# Mutations in a nanobody against a PspA-associated domain-containing protein

Target, a PspA-associated domain-containing protein (possibly one domain of it): MIVRIMGEGQVRLADGHLTELNKLDDELLSEMENGDGPGFRRTLQALLTRVRDLGEPLPDDSLEPSELILPSPDATLDEVRDLLSDDGLIPG

Starting nanobody, numbered sequentially along the chain: EVQLVESGGGLVQAGGSLRLSCAASGSLFSIAKVGWYRQAPGKQRVVVASISSEGTTDYSNSVKGRFTISRDNAKNTVYLQMNSLKPEDTAVYYCWLRVLIFLQYWGQGTQVTVSS

This is the structural model for those sequences.
């Protein structure tokens, strides 16, 4: 799977490694639901670090489309919540 | 990329039963949480049921005890058994698949109509 970290670049990540992110993903969802901004920011940074560790970076001139787009480390809880609205993810 | 195709909707009398199916393409089904939400005309979408990759289920209070979610990873398919149907269960039912909150998919929906 090709993963883009916004503001950083792309990594190649094996699909099986996505399950290693499940705990961090559950924490992000909980923190977003509870409005825990500082917790969300820490967990997002931990998730992005894990993606960098599990993935292989692609060259900056790669034209491969990303299958997964992750927010930058600087993204706030509110910015991510706005990006994840149901309207933004409904197939045509 | 994942495509989700719902089936099994239709018209049923109150007190009746329906079984919804949702087939997923691709290789992500077995690692994903999958579930159903519904949307009645002029209403917001509401979550109905979900099942984790490990088989842990969760239900909304309005359907608990009447609906059962299950999954078959060999067939890349999630099911919703709907019993004791009520007119308020009338909606378009959408399955969804979530690998991460940043990677989610849903289908085009199947209509369920419960007549009194």
């Amino acid at each position: 799977m090709i993963v883009r970290i916004m503001g950083e670049g792309q990594v190649r990540l094996a699909d099986g490694h996505l399950t290693e992110l499940n705990k961090l993903d559950d924490e992000l969802l909980s923190e977003m639901e509870n409005g825990d901004g500082p917790g969300f920011r820490r967990t997002l940074q931990a998730l992005l670090t894990r993606v960098r560790d599990l993935g292989e970076p692609l060259p900056d001139d790669s034209l491969e489309p990303s299958e997964l787009i992750l927010p930058s480390p600087d993204a706030t809880l509110d910015e991510v919540r706005d990006l994840l609205s149901d309207d933004g993810l409904i197939p045509g | 990329e994942v495509q989700l195709v719902e089936s099994g909707g239709g018209l049923v009398q109150a007190g009746g039963s329906l079984r919804l199916s949702c087939a997923a393409s691709g290789s992500l089904f077995s690692i994903a949480k999958v579930g159903w939400y519904r949307q009645a005309p002029g209403k917001q979408r509401v979550v109905v049921a979900s099942i984790s990759s490990e088989g842990t289920t969760d239900y909304s209070n309005s359907v608990k005890g009447r609906f059962t979610i299950s999954r078959d990873n060999a067939k890349n398919t999630v099911y919703l058994q709907m019993n004791s149907l009520k007119p308020e269960d009338t909606a378009v039912y959408y399955c969804w698949l979530r690998v991460l909150i940043f990677l989610q998919y849903w289908g085009q929906g199947t209509q369920v109509t419960v007549s009194s």

All structures and binding effects described here are computed predictions, not experimental measurements.

## Mutant 1: I101L

Within the binder, the I101L change decreases predicted affinity for the target. I101, in CDR3, makes a backbone hydrogen bond to target D25 and packs against target D25, L28, L29 and L84. Leucine keeps the hydrogen bond but no longer reaches L84, and neighboring binder F102 loses target L28. The two side chains are isomers, so this hydrophobic patch appears sensitive to where the branch falls. The starting design remains the current lead.

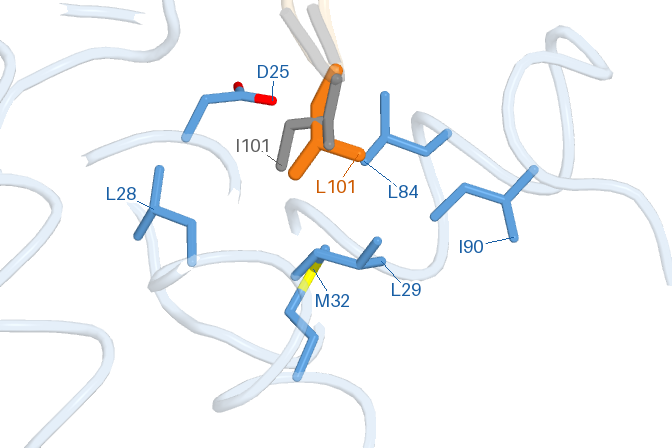
I101L, with the old side chain in gray, the new one in orange, and target residues including D25, L28, L29 and L84 in blue. These views use one predicted model apiece and draw its polar contacts as dashes; some don't hold up in repeat predictions, and the text doesn't count them.

## Mutant 2: L100M and F102L

In simulations of the complex, the L100M/F102L variant is predicted to bind far less favorably than the current lead. In the lead's CDR3, L100 rests on target L21 and D25, while the F102 ring lies among target L28, L70, P71, V80 and L84. The mutant cannot be placed reliably on the target. A smaller leucine may underfill the ring's site, but either mutation could be responsible.

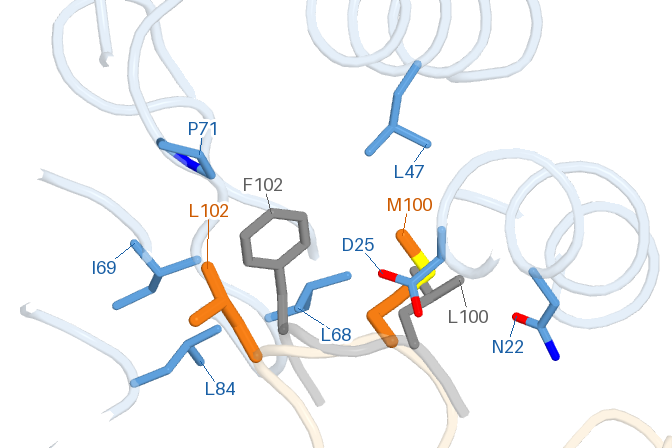
L100M and F102L near target D25, L68, P71 and L84.

## Mutant 3: R98L and V99R

The R98L/V99R variant's affinity is estimated to be much lower than that of the current lead. Before mutation, binder R98 only grazes target L29, and binder V99 sits against target L18. No dependable binding geometry emerges afterward. Moving the arginine one step along CDR3 could push a charge against a hydrophobic surface, though that is only an inference.

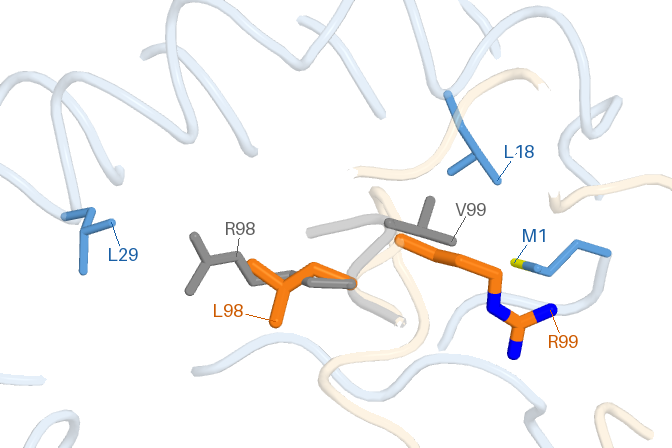
R98L and V99R overlaid on the lead's pose, with target M1, L18 and L29.

## Mutant 4: L100F and F102I

For binding to the target, L100F with F102I is predicted to be very harmful. The pair removes the aromatic ring from the hydrophobic cluster around target L70, V80 and L84, and adds one at the position facing target L21 and D25. The mutant's placement is too uncertain to read contacts from. Keeping the loop's overall hydrophobicity is apparently not enough when its shape changes.

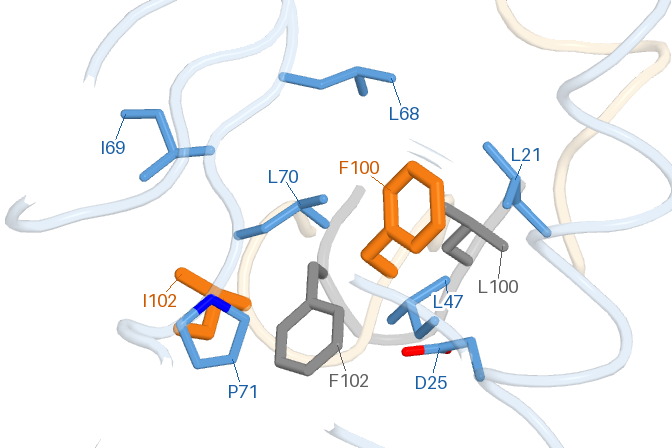
L100F and F102I with target L21, D25, L70 and P71.

## Mutant 5: Q104I

Engineered into the current lead, the Q104I mutation tightens predicted binding. Glutamine at this CDR3 position lies against target L89, whereas isoleucine contacts P91 in the target's C-terminal tail. Binder W96 also gains P91, binder K33 forms a hydrogen bond to the backbone of target G92, and binder R98 forms a salt bridge with target D25. Binder I101 gives up its packing against D25, and binder L103 leaves target M1.

A branched, nonpolar side chain suits a proline ring, and it may settle the tail where other binder residues can reach it. Q104I is carried forward in the new lead.

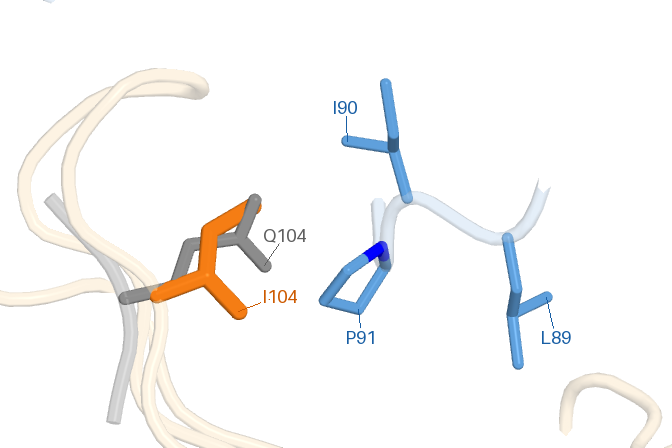
Q104I beside target L89, I90 and P91.

## Mutant 6: K33R and L103K

After K33R and L103K, the binder is expected to hold the target much more loosely than the current lead does. In CDR1, R33 makes a salt bridge with target D26 but lacks lysine's hydrogen bond to target G92. In CDR3, K103 touches target L68 as leucine does, now bringing a charge to a nonpolar contact. Binder W96 and R45 lose target P91 and L89, respectively. A weaker grip on the tail and the added charge are both plausible costs.

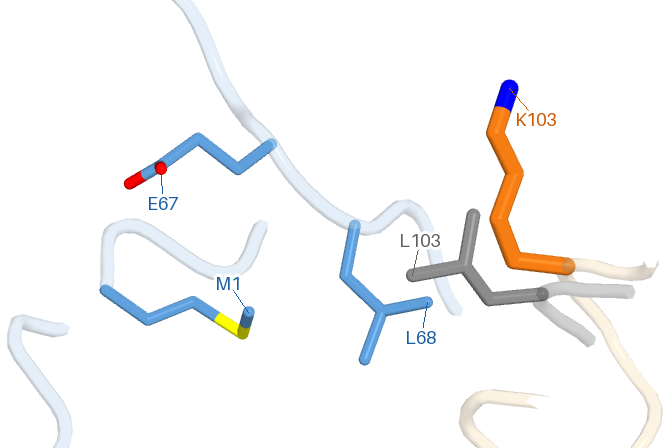
L103K with target M1, E67 and L68.

## Mutant 7: L28Y and I31Y

Within the binder, the L28Y and I31Y changes together increase computed affinity over the current lead. Both lie in CDR1. Binder L28 touches only target M1, while Y28 also lies against target D15 and hydrogen bonds to target E67. Binder Y31 retains isoleucine's contacts with target D15, L18 and T19, extends to G16, and adds a backbone hydrogen bond to N22. Nearby, binder S27 gains a hydrogen bond to D15.

Tyrosine offers a broad ring with a polar tip, which probably suits this mix of acidic and nonpolar residues. Neither mutation can be credited alone, and both join Q104I in the current lead.

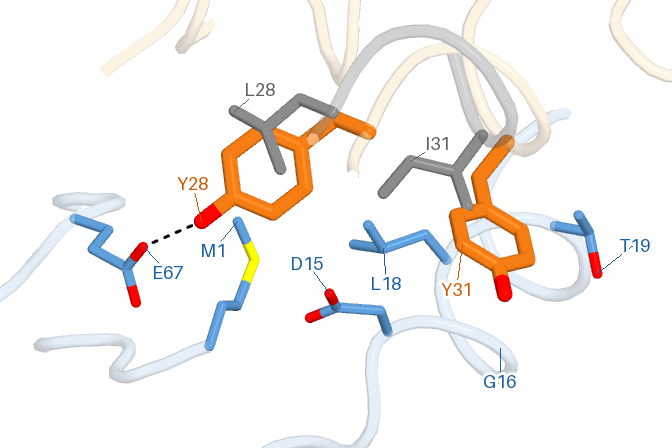
L28Y and I31Y with target M1, D15, G16, L18, T19 and E67.

## Mutant 8: K33V

In simulations of the complex, the K33V variant is predicted to bind less favorably than the current lead. In this lead, binder K33 makes both a salt bridge with target D26 and a hydrogen bond to the backbone of target G92. Valine, short and uncharged, makes neither and merely brushes target N22. The hydrogen bonds from binder S27 to target D15 and from binder S53 to N22 also disappear. Lysine's reach and charge seem to let it link the target's helix and tail.

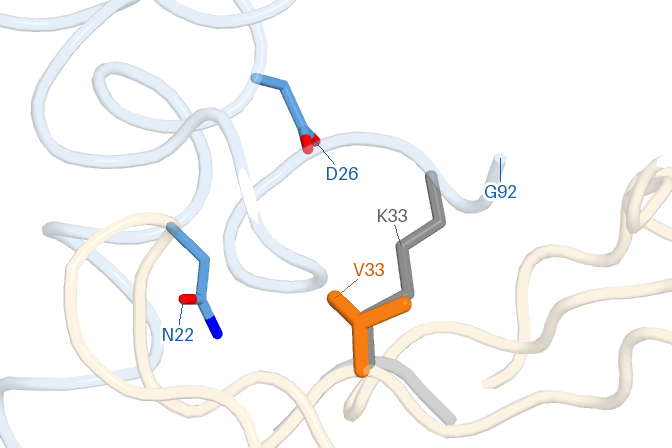
K33V with target N22, D26 and G92.

## Mutant 9: I101Y and I104S

The I101Y/I104S variant's affinity is estimated to be far below that of the current lead. Binder Y101 keeps the backbone hydrogen bond to target D25, but its packing shifts from target D25 and L28 toward M32 and V80. Binder S104 still touches target P91, with less nonpolar surface to offer. Farther away, binder S27 and S53 lose their hydrogen bonds to the target. The bulky tyrosine may shift the binder, or serine may give up the benefit of I104; the effects are not separable here.

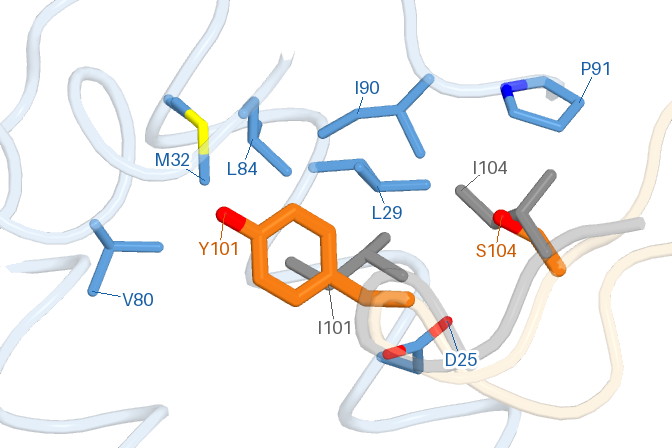
I101Y and I104S with target D25, L29, M32, V80 and P91.

## Mutant 10: Y31K and K33S

For modeled binding, Y31K with K33S is strongly detrimental. Binder K31 keeps only target L18 from the helical stretch that tyrosine covers, and the backbone hydrogen bond to target N22 is gone. Binder S33 makes no lasting contact, leaving behind lysine's partners, target D26 and G92. The loss of both packing and polar anchors in CDR1 likely explains the large drop.

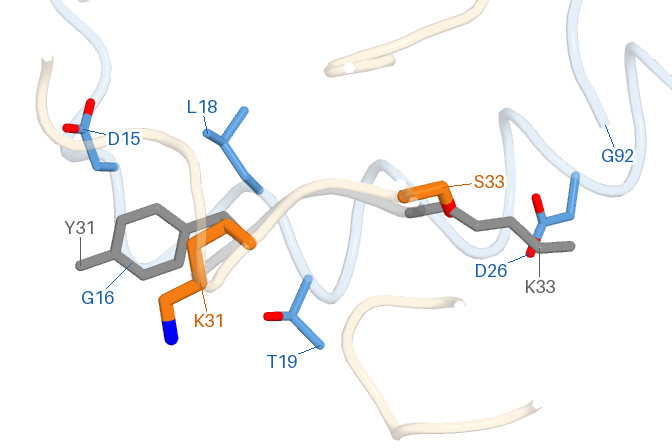
Y31K and K33S with target D15, L18, T19, D26 and G92.

## Mutant 11: L100Y and L103A

Introduced into the current lead, L100Y and L103A greatly loosen predicted binding. In the lead, binder L100 contacts target L21 and D25, and binder L103 contacts target L68. The mutant has no trustworthy bound arrangement. Tyrosine could crowd the first site and alanine could fall short of the second, but there are no new contacts to confirm either idea.

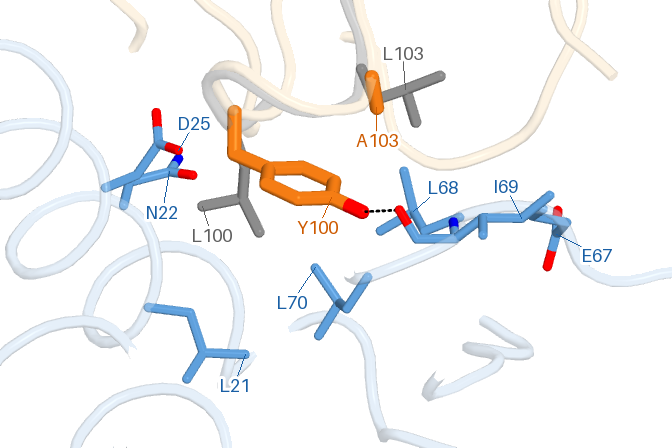
L100Y and L103A near target L21, D25, E67 and L68.

## Mutant 12: L100I and F102Y

After L100I and F102Y, the binder is predicted to hold the target far more loosely than the current lead does. Binder I100 keeps target L21 and D25 and picks up target L68, which binder L103 loses. Binder Y102 retains most of phenylalanine's neighbors but not target L28, and binder S53 loses its hydrogen bond to target N22. These modest changes do not fully explain so large a drop. One possibility is the cost of burying a hydroxyl among nonpolar side chains.

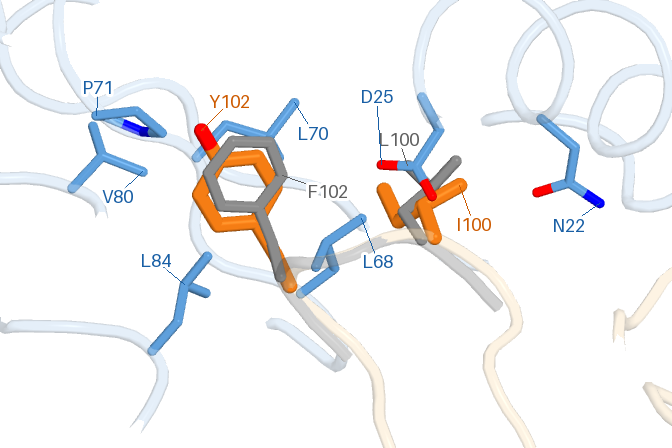
L100I and F102Y with target D25, L68, L70, P71, V80 and L84.

## Mutant 13: I101Y and F102L

Within the binder, the I101Y and F102L changes sharply decrease computed affinity. In the current lead, these adjacent residues together cover target L28, L29, L70, P71, V80, L84 and I90. How the mutant would dock is unresolved. Reversing the order of aliphatic and aromatic side chains may leave too much bulk at binder position 101 and too little at 102.

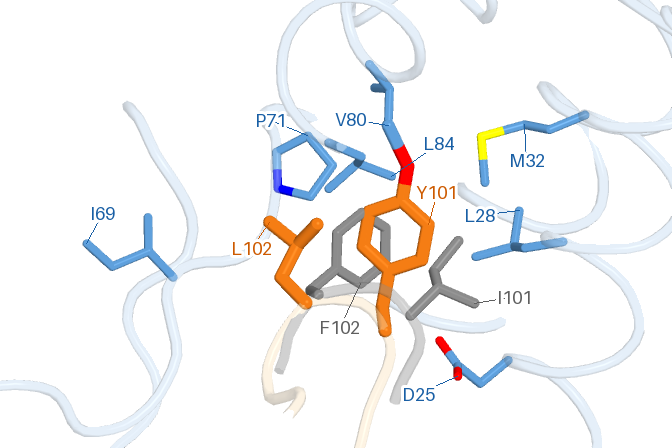
I101Y and F102L with target D25, L28, M32, P71 and L84.

## Mutant 14: L100P and I101F

In simulations of the complex, the L100P/I101F variant is expected to bind much less favorably than the current lead. It finds no well-defined position on the target. Proline restricts the backbone right beside the hydrogen bond that binder I101 makes to target D25, and phenylalanine enlarges a side chain that already meets target L28, L29 and L84. Either could disturb the loop's fit.

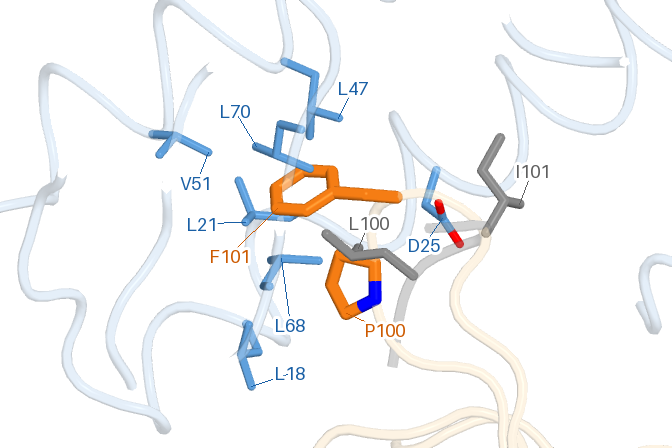
L100P and I101F overlaid on the lead's pose, with target L18, L21, D25 and L70.

## Mutant 15: L100F

The L100F variant's affinity is estimated to be lower than that of the current lead. Phenylalanine keeps target L21 and D25 and reaches L18 and L68 as well, while binder V99 gains a backbone hydrogen bond to target N22. In CDR1, however, Y31 loses target T19 and its own backbone hydrogen bond to N22, and S27 loses its bond to target D15. The larger ring seems to gain local packing at the expense of the neighboring loop.

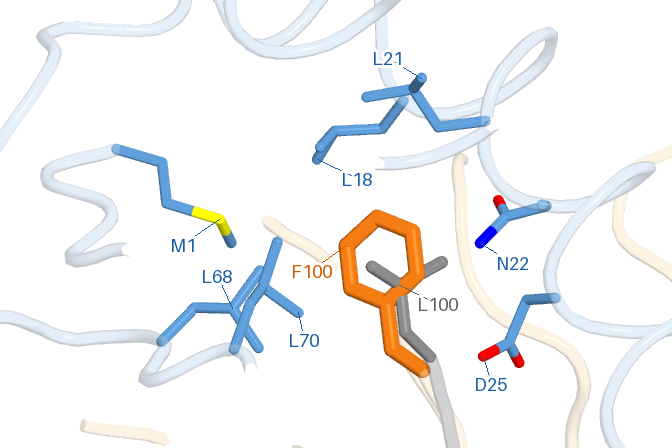
L100F with target L18, L21, N22, D25 and L68.

## Mutant 16: Y31I and I104Q

For binding to the target, Y31I with I104Q is predicted to be harmful. Both restore starting residues, leaving only L28Y in place. Binder I31 lacks tyrosine's contact with target G16 and its backbone hydrogen bond to target N22. Binder Q104 leaves target P91 and only skims L89, while binder K33 and Y37 lose target G92 and P91, respectively. This supports a role for I104 in holding the tail, and shows that L28Y alone does not match the current lead in the predictions.

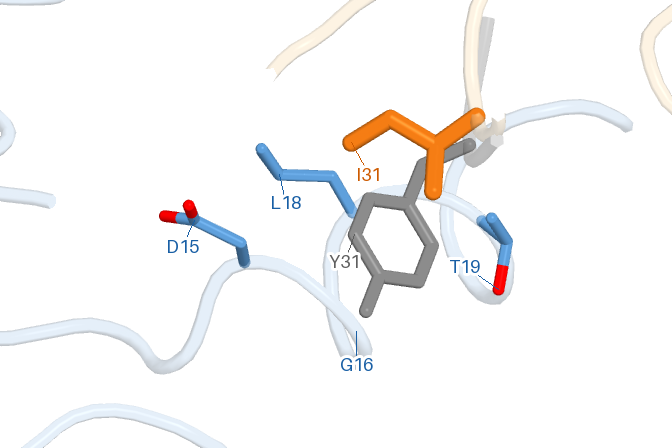
Y31I with target D15, G16, L18 and T19.

## Mutant 17: K33F and L100H

Built into the current lead, K33F and L100H severely loosen modeled binding. Binder F33 has no stable contact, so lysine's links to target D26 and G92 are lost. Binder H100 hydrogen bonds to target D25 and touches L68 but gives up L21. Binder Y37 and S53 also lose target P91 and N22, respectively. The new polar contact apparently cannot offset the missing salt bridge and hydrophobic packing.

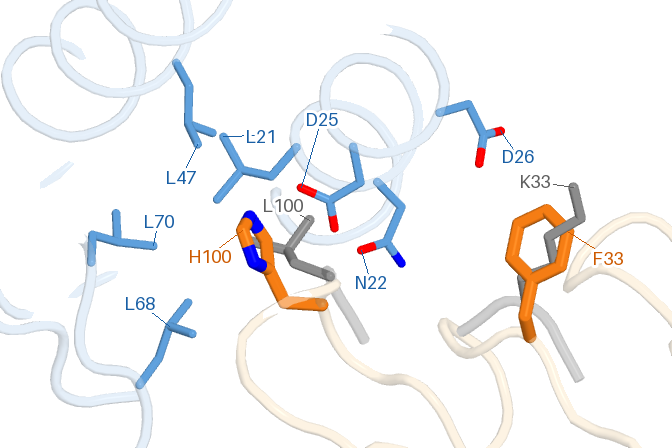
K33F and L100H with target L21, D25, D26 and L68.

## Final design

The best design overall carries L28Y, I31Y and Q104I. It is predicted to bind better than the starting nanobody, with moderate confidence in the modeled interface.

Final sequence: EVQLVESGGGLVQAGGSLRLSCAASGSYFSYAKVGWYRQAPGKQRVVVASISSEGTTDYSNSVKGRFTISRDNAKNTVYLQMNSLKPEDTAVYYCWLRVLIFLIYWGQGTQVTVSS

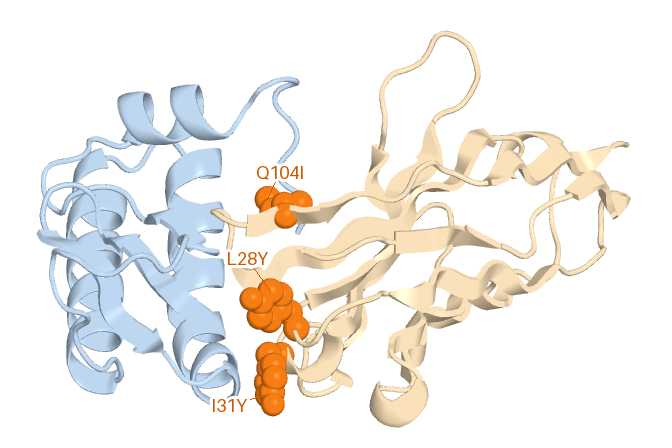
The whole final complex, with the target in pale blue, the binder in pale orange, and the L28Y, I31Y and Q104I side chains as orange spheres.

## What this target wants from a binder

The predictions favor a precisely shaped hydrophobic CDR3: L100 against target L21 and D25, I101 against target L28, L29 and L84 with its backbone bonded to D25, and F102 among target L70, P71, V80 and L84. Binder V99 and L103 flank this core with nonpolar contacts, and isoleucine is preferred to glutamine at binder position 104, beside target P91.

Around the core, the models favor the tyrosine pair at binder positions 28 and 31, along with positive charges facing the target's acidic helix. Binder K33 pairs with target D26 and reaches G92, while binder R98 pairs with target D25 and D26.

The predictions argue against replacing binder K33 or reshaping binder positions 100 to 102, even conservatively. Single mutations support this for K33, L100 and I101, whereas the evidence for F102 comes only from pairs, as does the case against positive charges at binder positions 99 and 103. They also disfavor extra bulk in CDR3 that gains local contacts while costing CDR1 its hydrogen bonds.